The target was an Actinomycetes protein of the polyketide cyclase / dehydrase and lipid transport family, or possibly a single domain of that protein. The site comprised a strand near its N terminus, together with neighboring helices and loops.

Target sequence: MKPMVEVSGVVHAPPDEVVDRVYARFAGETGPYRPRVEVDRERRMVALQGGWWYRGEYTVDDHPAGTLVTHRVFNVARRARWSVPLANRLFIGFRAKVVAGFTALLDDLG

Starting minibinder, 76 residues: EIKYFIEDKGLNVTLSEEEEKIEEELSAQLNEKEKRALLRYILRAANGDNPDEEMDEEEREVFGRLRFGAEEIHNQ

Folding the sequences together gives this model.
Amino acid sequence: MKPMVEVSGVVHAPPDEVVDRVYARFAGETGPYRPRVEVDRERRMVALQGGWWYRGEYTVDDHPAGTLVTHRVFNVARRARWSVPLANRLFIGFRAKVVAGFTALLDDLG
Amino acid sequence: EIKYFIEDKGLNVTLSEEEEKIEEELSAQLNEKEKRALLRYILRAANGDNPDEEMDEEEREVFGRLRFGAEEIHNQ
């Protein structure tokens, strides 16, 4: 499955620390309208799963300058899948928000 | 704390060409009335409902064309 958006950047911190900090950033925010947060430490991945279409994955890899963090967003809708790109374009400003949110995350990671 | 290093001009961003094509080509076809109908459809889907089961006659006509167009682009 191709992601709707893929964005990556490098942070200066050890990979396992980065995985833990990404997980902690999202796991503390729970509630009926918040995505389910999953972690797979063997794959160095944190995933956020919404109830309709949203699946965001963060993967962490070694990099010569530190740790490479990659964020991929997928459209996993089972219903009304055709309408998701239109909704994102017309009402949400999705791409700009993904890039800005990822940039803010990397700034927080240090 | 040092901000992340941007040796590749900061971020490597890749966007789906199929999704972008759907957004650009199909969104331009909607008037304001149709956009409001689409918003109601989307909110039902977001609320966990099956919005296809609750479509009114107007929605069925408009969204039938949009759905067909989006599926053709996706399958190319």

Each candidate was made from the best design so far, termed the parent, and compared with it. All structures and outcomes were computational predictions, not laboratory measurements.

## Candidate 1: D49P

D49P placed proline in a binder loop. The starting design could not be positioned reliably on the target, so the contacts of D49 were unknown. When evaluated, the substitution was predicted to hurt binding. The candidate's placement was also uncertain, leaving no contacts to explain the result, and D49 was kept.

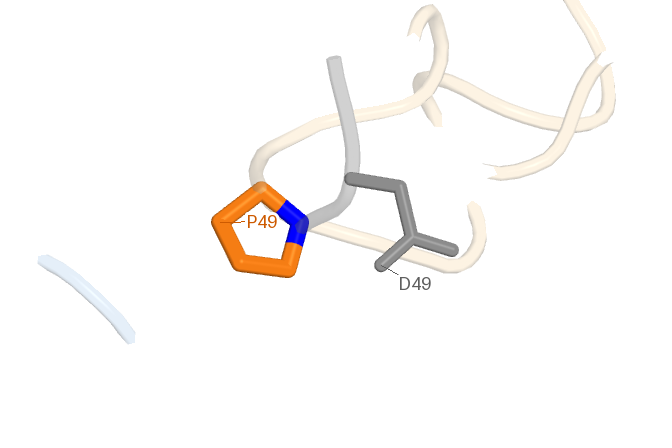
D49P, with the old binder laid onto the new pose, the old side chain gray and the new one orange; target residues, blue in close-ups, were too distant to be drawn. Here and below, any dashes link polar atoms that lie close in one sampled model; some don't hold up in repeat predictions, and the text doesn't count them.

## Candidate 2: L26I

L26I altered helix 1 of the binder, where L26 likewise had no assignable contacts. The computed verdict was that it destabilized binding. No dependable pose emerged, and L26 was retained. Isoleucine's β-branch generally suits helices less well than leucine does, but no contacts were available to support an explanation.

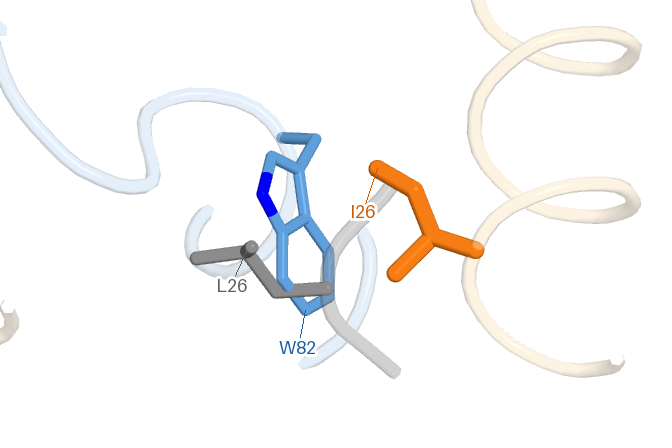
L26I and target W82, with the old binder laid onto the new pose.

## Candidate 3: E19D

E19D shortened an acidic side chain in binder helix 1 whose partners were unknown. It left the predicted hold on the target tighter, and the candidate became the parent. The binder now adopted a defined pose, with D19 against target M4 and P85. The shorter side chain may have fitted more easily where the target's strand and helix met.

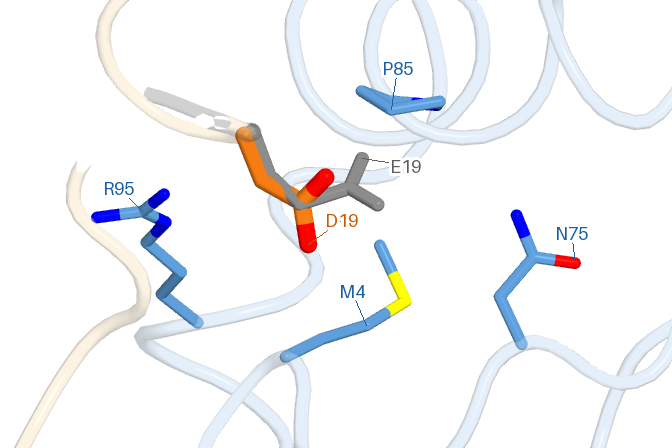
E19D with target M4, N75, P85 and R95.

## Candidate 4: S16M

S16M replaced a binder loop serine that rested against target M4 and shared a backbone hydrogen bond with it. The substitution pushed predicted binding sharply downward and was discarded. The binder could no longer be placed reliably, suggesting that methionine was too bulky for the close approach of the two backbones.

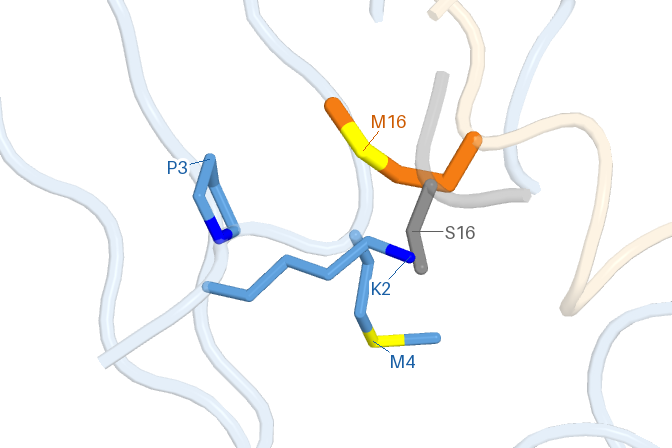
S16M with target K2, P3 and M4.

## Candidate 5: L38F

L38F enlarged a residue in binder helix 2 that contacted target L86 and F91. The candidate was predicted to bind far more tightly than the parent and replaced it. F38 kept both contacts and added target W82, S83, A87 and L90. Elsewhere, binder A70 reached target W82, while binder I22 lost target L86. The phenyl ring probably filled this largely nonpolar patch more completely than leucine had.

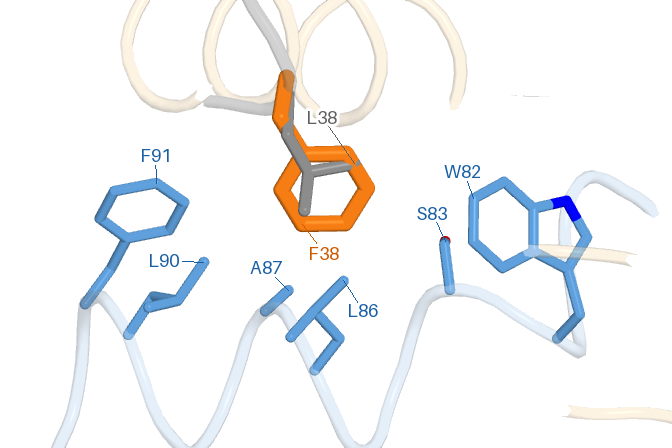
L38F with target W82, S83, L86, A87, L90 and F91.

## Candidate 6: F38Y

F38Y added a hydroxyl to the binder ring seated among target W82, S83, L86, A87, L90 and F91. Introduced into the parent, it greatly loosened modelled binding, so F38 stayed. The candidate had no trustworthy pose. The patch may have offered the hydroxyl neither room nor a hydrogen-bonding partner to offset its removal from water.

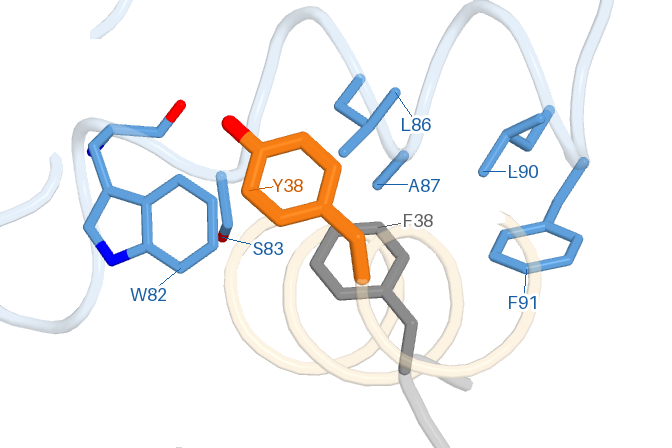
F38Y laid onto the earlier design's pose, with target W82, S83, L86, A87, L90 and F91.

## Candidate 7: F63V

F63V removed an aromatic ring in binder helix 3 that lay against target W82. On evaluation, it helped predicted binding and was carried forward. V63 still contacted W82, and binder L66 gained target L86. Binder E18 lost its salt bridge to target K2, binder I22 its contact with target P85, and binder Y41 its hydrogen bond to target W82. The smaller side chain may have let helix 3 settle more favorably, outweighing these losses.

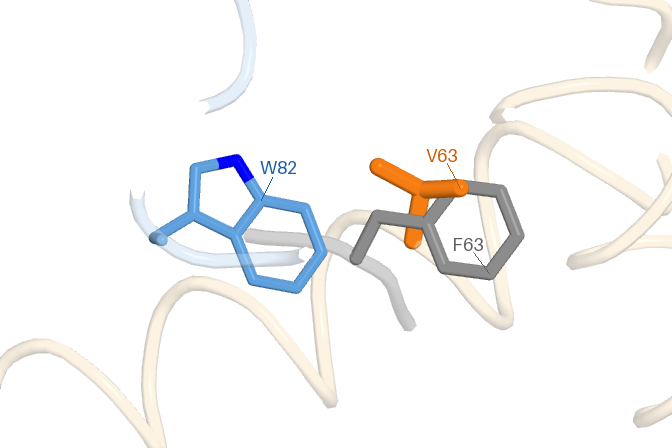
F63V with target W82.

## Candidate 8: F38D

F38D put a carboxylate in place of the binder ring that contacted target W82, F91 and the helical patch between them. It was computed to be strongly destabilizing for binding and was not retained. The pose became indeterminate. Aspartate presumably both removed the broad hydrophobic contact and presented a charge to a surface unable to compensate for it.

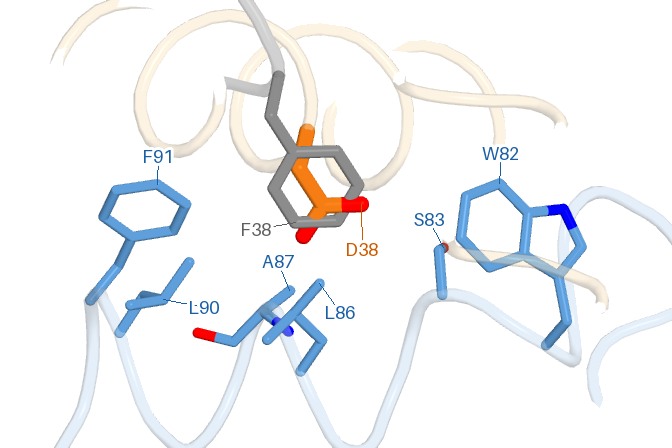
F38D laid onto the earlier design's pose, with target W82, S83, L86, A87, L90 and F91.

## Candidate 9: E24D

E24D shortened a residue in binder helix 1 that only grazed target R89. The modelled hold on the target was looser than the parent's, and E24 was kept. D24 did form a salt bridge with R89, so the contacts did not explain the decline. Aspartate's lower helix propensity may have cost more than the ion pair returned.

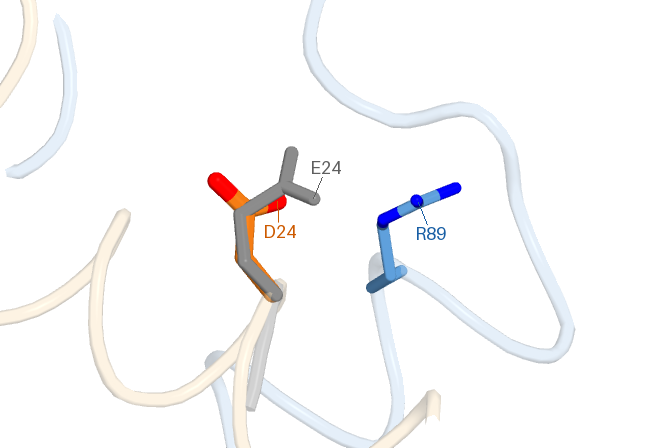
E24D with target R89.

## Candidate 10: N12Y

N12Y altered binder strand 2 at a residue whose backbone was hydrogen-bonded to that of target S8. Predicted binding moved downward, and the parent stood. Y12 preserved the bond, but packing was lost between binder S16 and target M4, and between binder E20 and target R95. The larger residue may have disturbed the binder's seating farther along the chain.

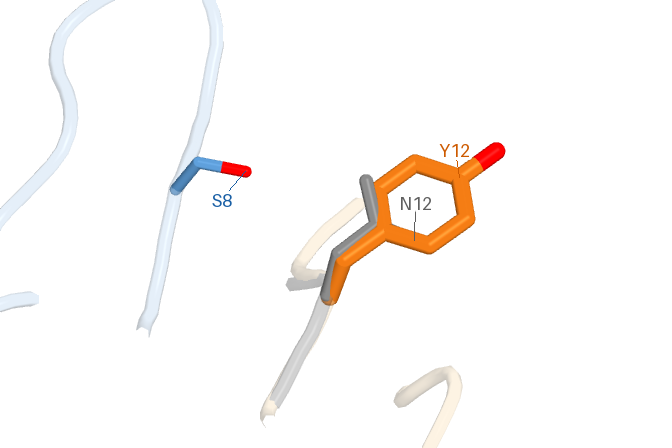
N12Y with target S8.

## Candidate 11: V13Y

V13Y enlarged a side chain in binder strand 2 that nestled against target V7 and V99. The candidate was expected to bind far more loosely than the parent and was set aside. Y13 contacted target V5, R95 and V99, but binder L15 lost target V5, and binder S16 lost both its packing and its backbone bond with target M4. The ring probably wedged the paired strands apart at that end.

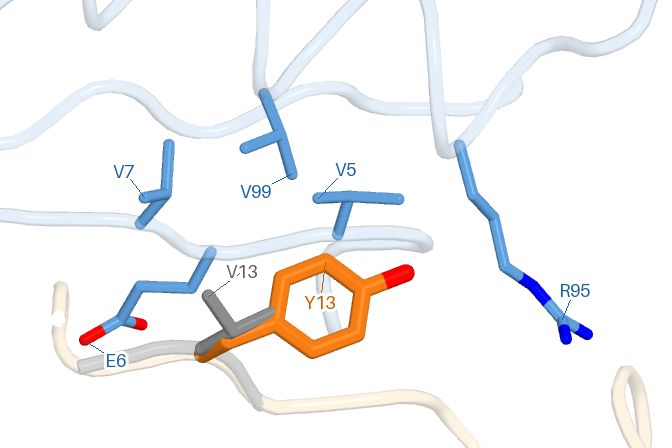
V13Y with target V5, E6, V7, R95 and V99.

## Candidate 12: V13D

V13D placed a charge at the same binder position, where valine touched target V7 and V99. Built into the parent, it severely loosened predicted binding, and V13 was retained. D13 only brushed target R95, and the pose shifted. Binder N12 and T14 lost their backbone bonds to target S8 and E6, and binder L11 left target F102. Instead, binder K3 made a backbone hydrogen bond to target H12, and binder Y4 met target T103 and L106. Strand pairing apparently depended on a compact, nonpolar residue here.

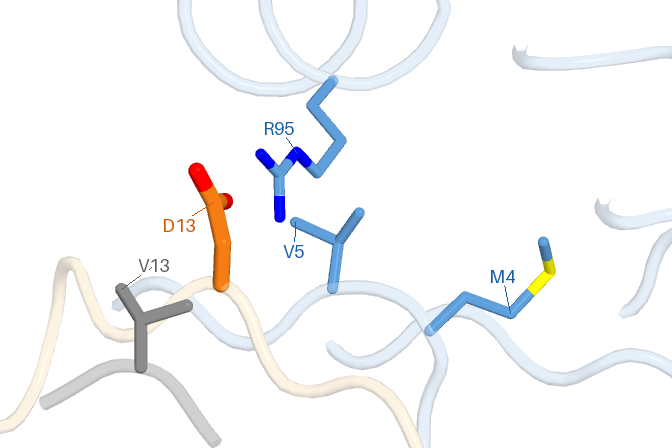
V13D with target M4, V5 and R95, with the old binder laid onto the new pose.

## Candidate 13: E20V

E20V replaced a glutamate in binder helix 1 that lay against target R95 and formed a salt bridge with it. Evaluation predicted that it helped binding, and the candidate became the parent. V20 made only marginal contact with R95, so the contacts did not account for the gain, although the salt bridge appeared dispensable.

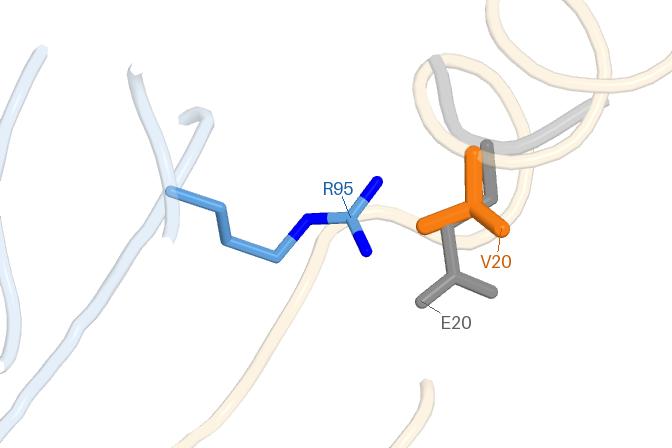
E20V with target R95.

## Candidate 14: S27Q

S27Q lengthened a residue in binder helix 1 that touched target L90. The prediction classed it as destabilizing for binding, and S27 was kept. Q27 contacted target R89 instead of L90. Glutamine may have been too long for the space beside the leucine and turned away from it.

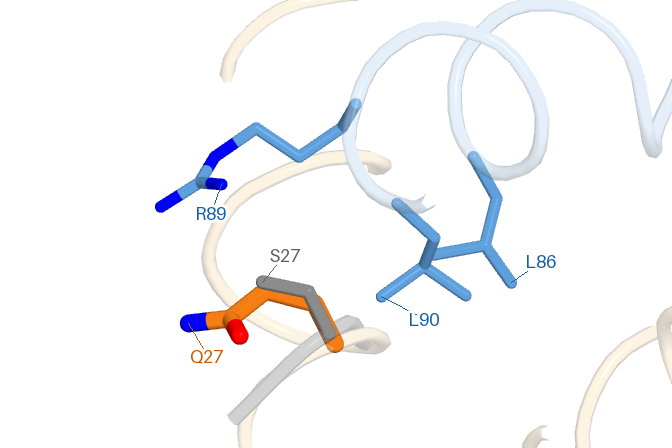
S27Q with target L86, R89 and L90.

## Candidate 15: S16Y

S16Y introduced a ring at the binder loop position that packed and paired its backbone with target M4. It drove computed binding steeply downward and was dropped. Y16 lay against target K2 and P3, having lost both interactions with M4, and a salt bridge from binder E18 to target K2 did not compensate. As with methionine, bulk probably obstructed backbone pairing.

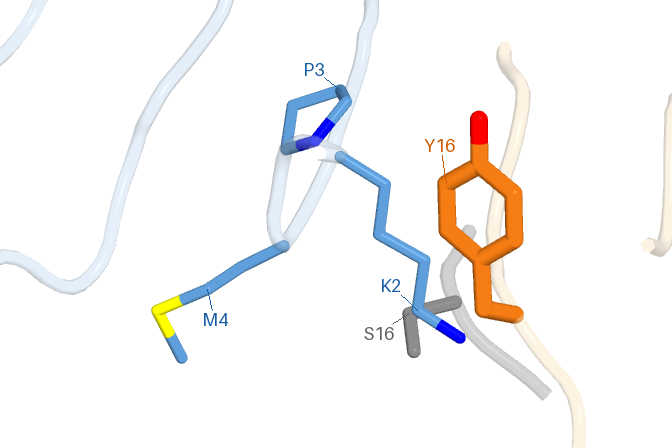
S16Y with target K2, P3 and M4.

## Candidate 16: V63L

V63L extended the residue in binder helix 3 that rested on target W82. The candidate was predicted to bind more loosely than the parent, which was retained. L63 scarcely reached W82, although binder Y41 regained its hydrogen bond to that residue. Since valine also outranked phenylalanine, a compact side chain seemed to fit best here.

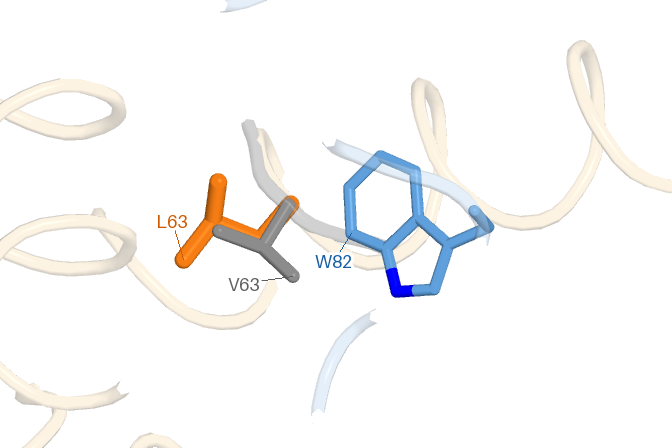
V63L with target W82.

## Final design and interface preferences

The best design carried E19D+E20V+L38F+F63V. It was predicted to bind far better than the starting design, and its interface was modelled with confidence.

Final sequence: EIKYFIEDKGLNVTLSEEDVKIEEELSAQLNEKEKRAFLRYILRAANGDNPDEEMDEEEREVVGRLRFGAEEIHNQ

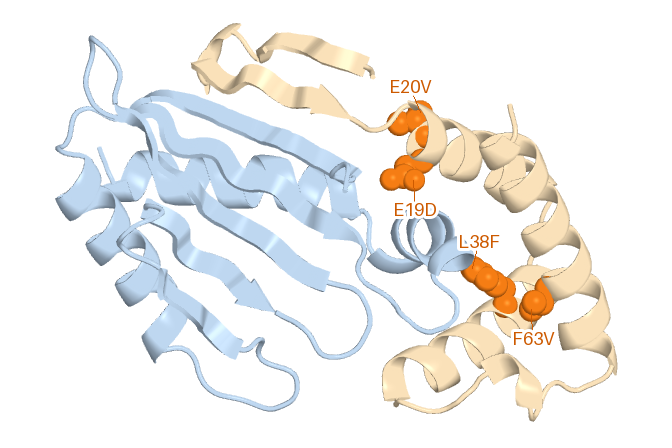
The final complex, with the target pale blue, the binder pale orange and the side chains that differ from the start as orange spheres.

The predictions favored a binder that engaged two surfaces. On the first, the target's N-terminal strand, binder N12, T14 and S16 paired their backbones with target S8, E6 and M4. Binder L11 and V13 covered target V7, and binder L15 covered target V5. This arrangement fared best with a compact hydrophobic residue at binder position 13 and a small one at 16. Bulk at either position, or aspartate at 13, was heavily penalized, and tyrosine at 12 less so.

The second surface was the helical patch from target W82 to F91. Phenylalanine at binder position 38 far outperformed leucine, tyrosine and aspartate, pointing to a preference for a large, wholly nonpolar ring. Binder Y41, V63, L66, R67 and A70 surrounded target W82, with valine preferred to larger residues at 63.

In binder helix 1, the predictions favored short side chains at 19 and 27, valine over glutamate at 20, and glutamate over aspartate at 24. They gave no support for adding side-chain polar contacts for their own sake, since salt bridges appeared in poorer candidates and disappeared in better ones. Overall, they favored intact backbone pairing and closely fitted nonpolar packing.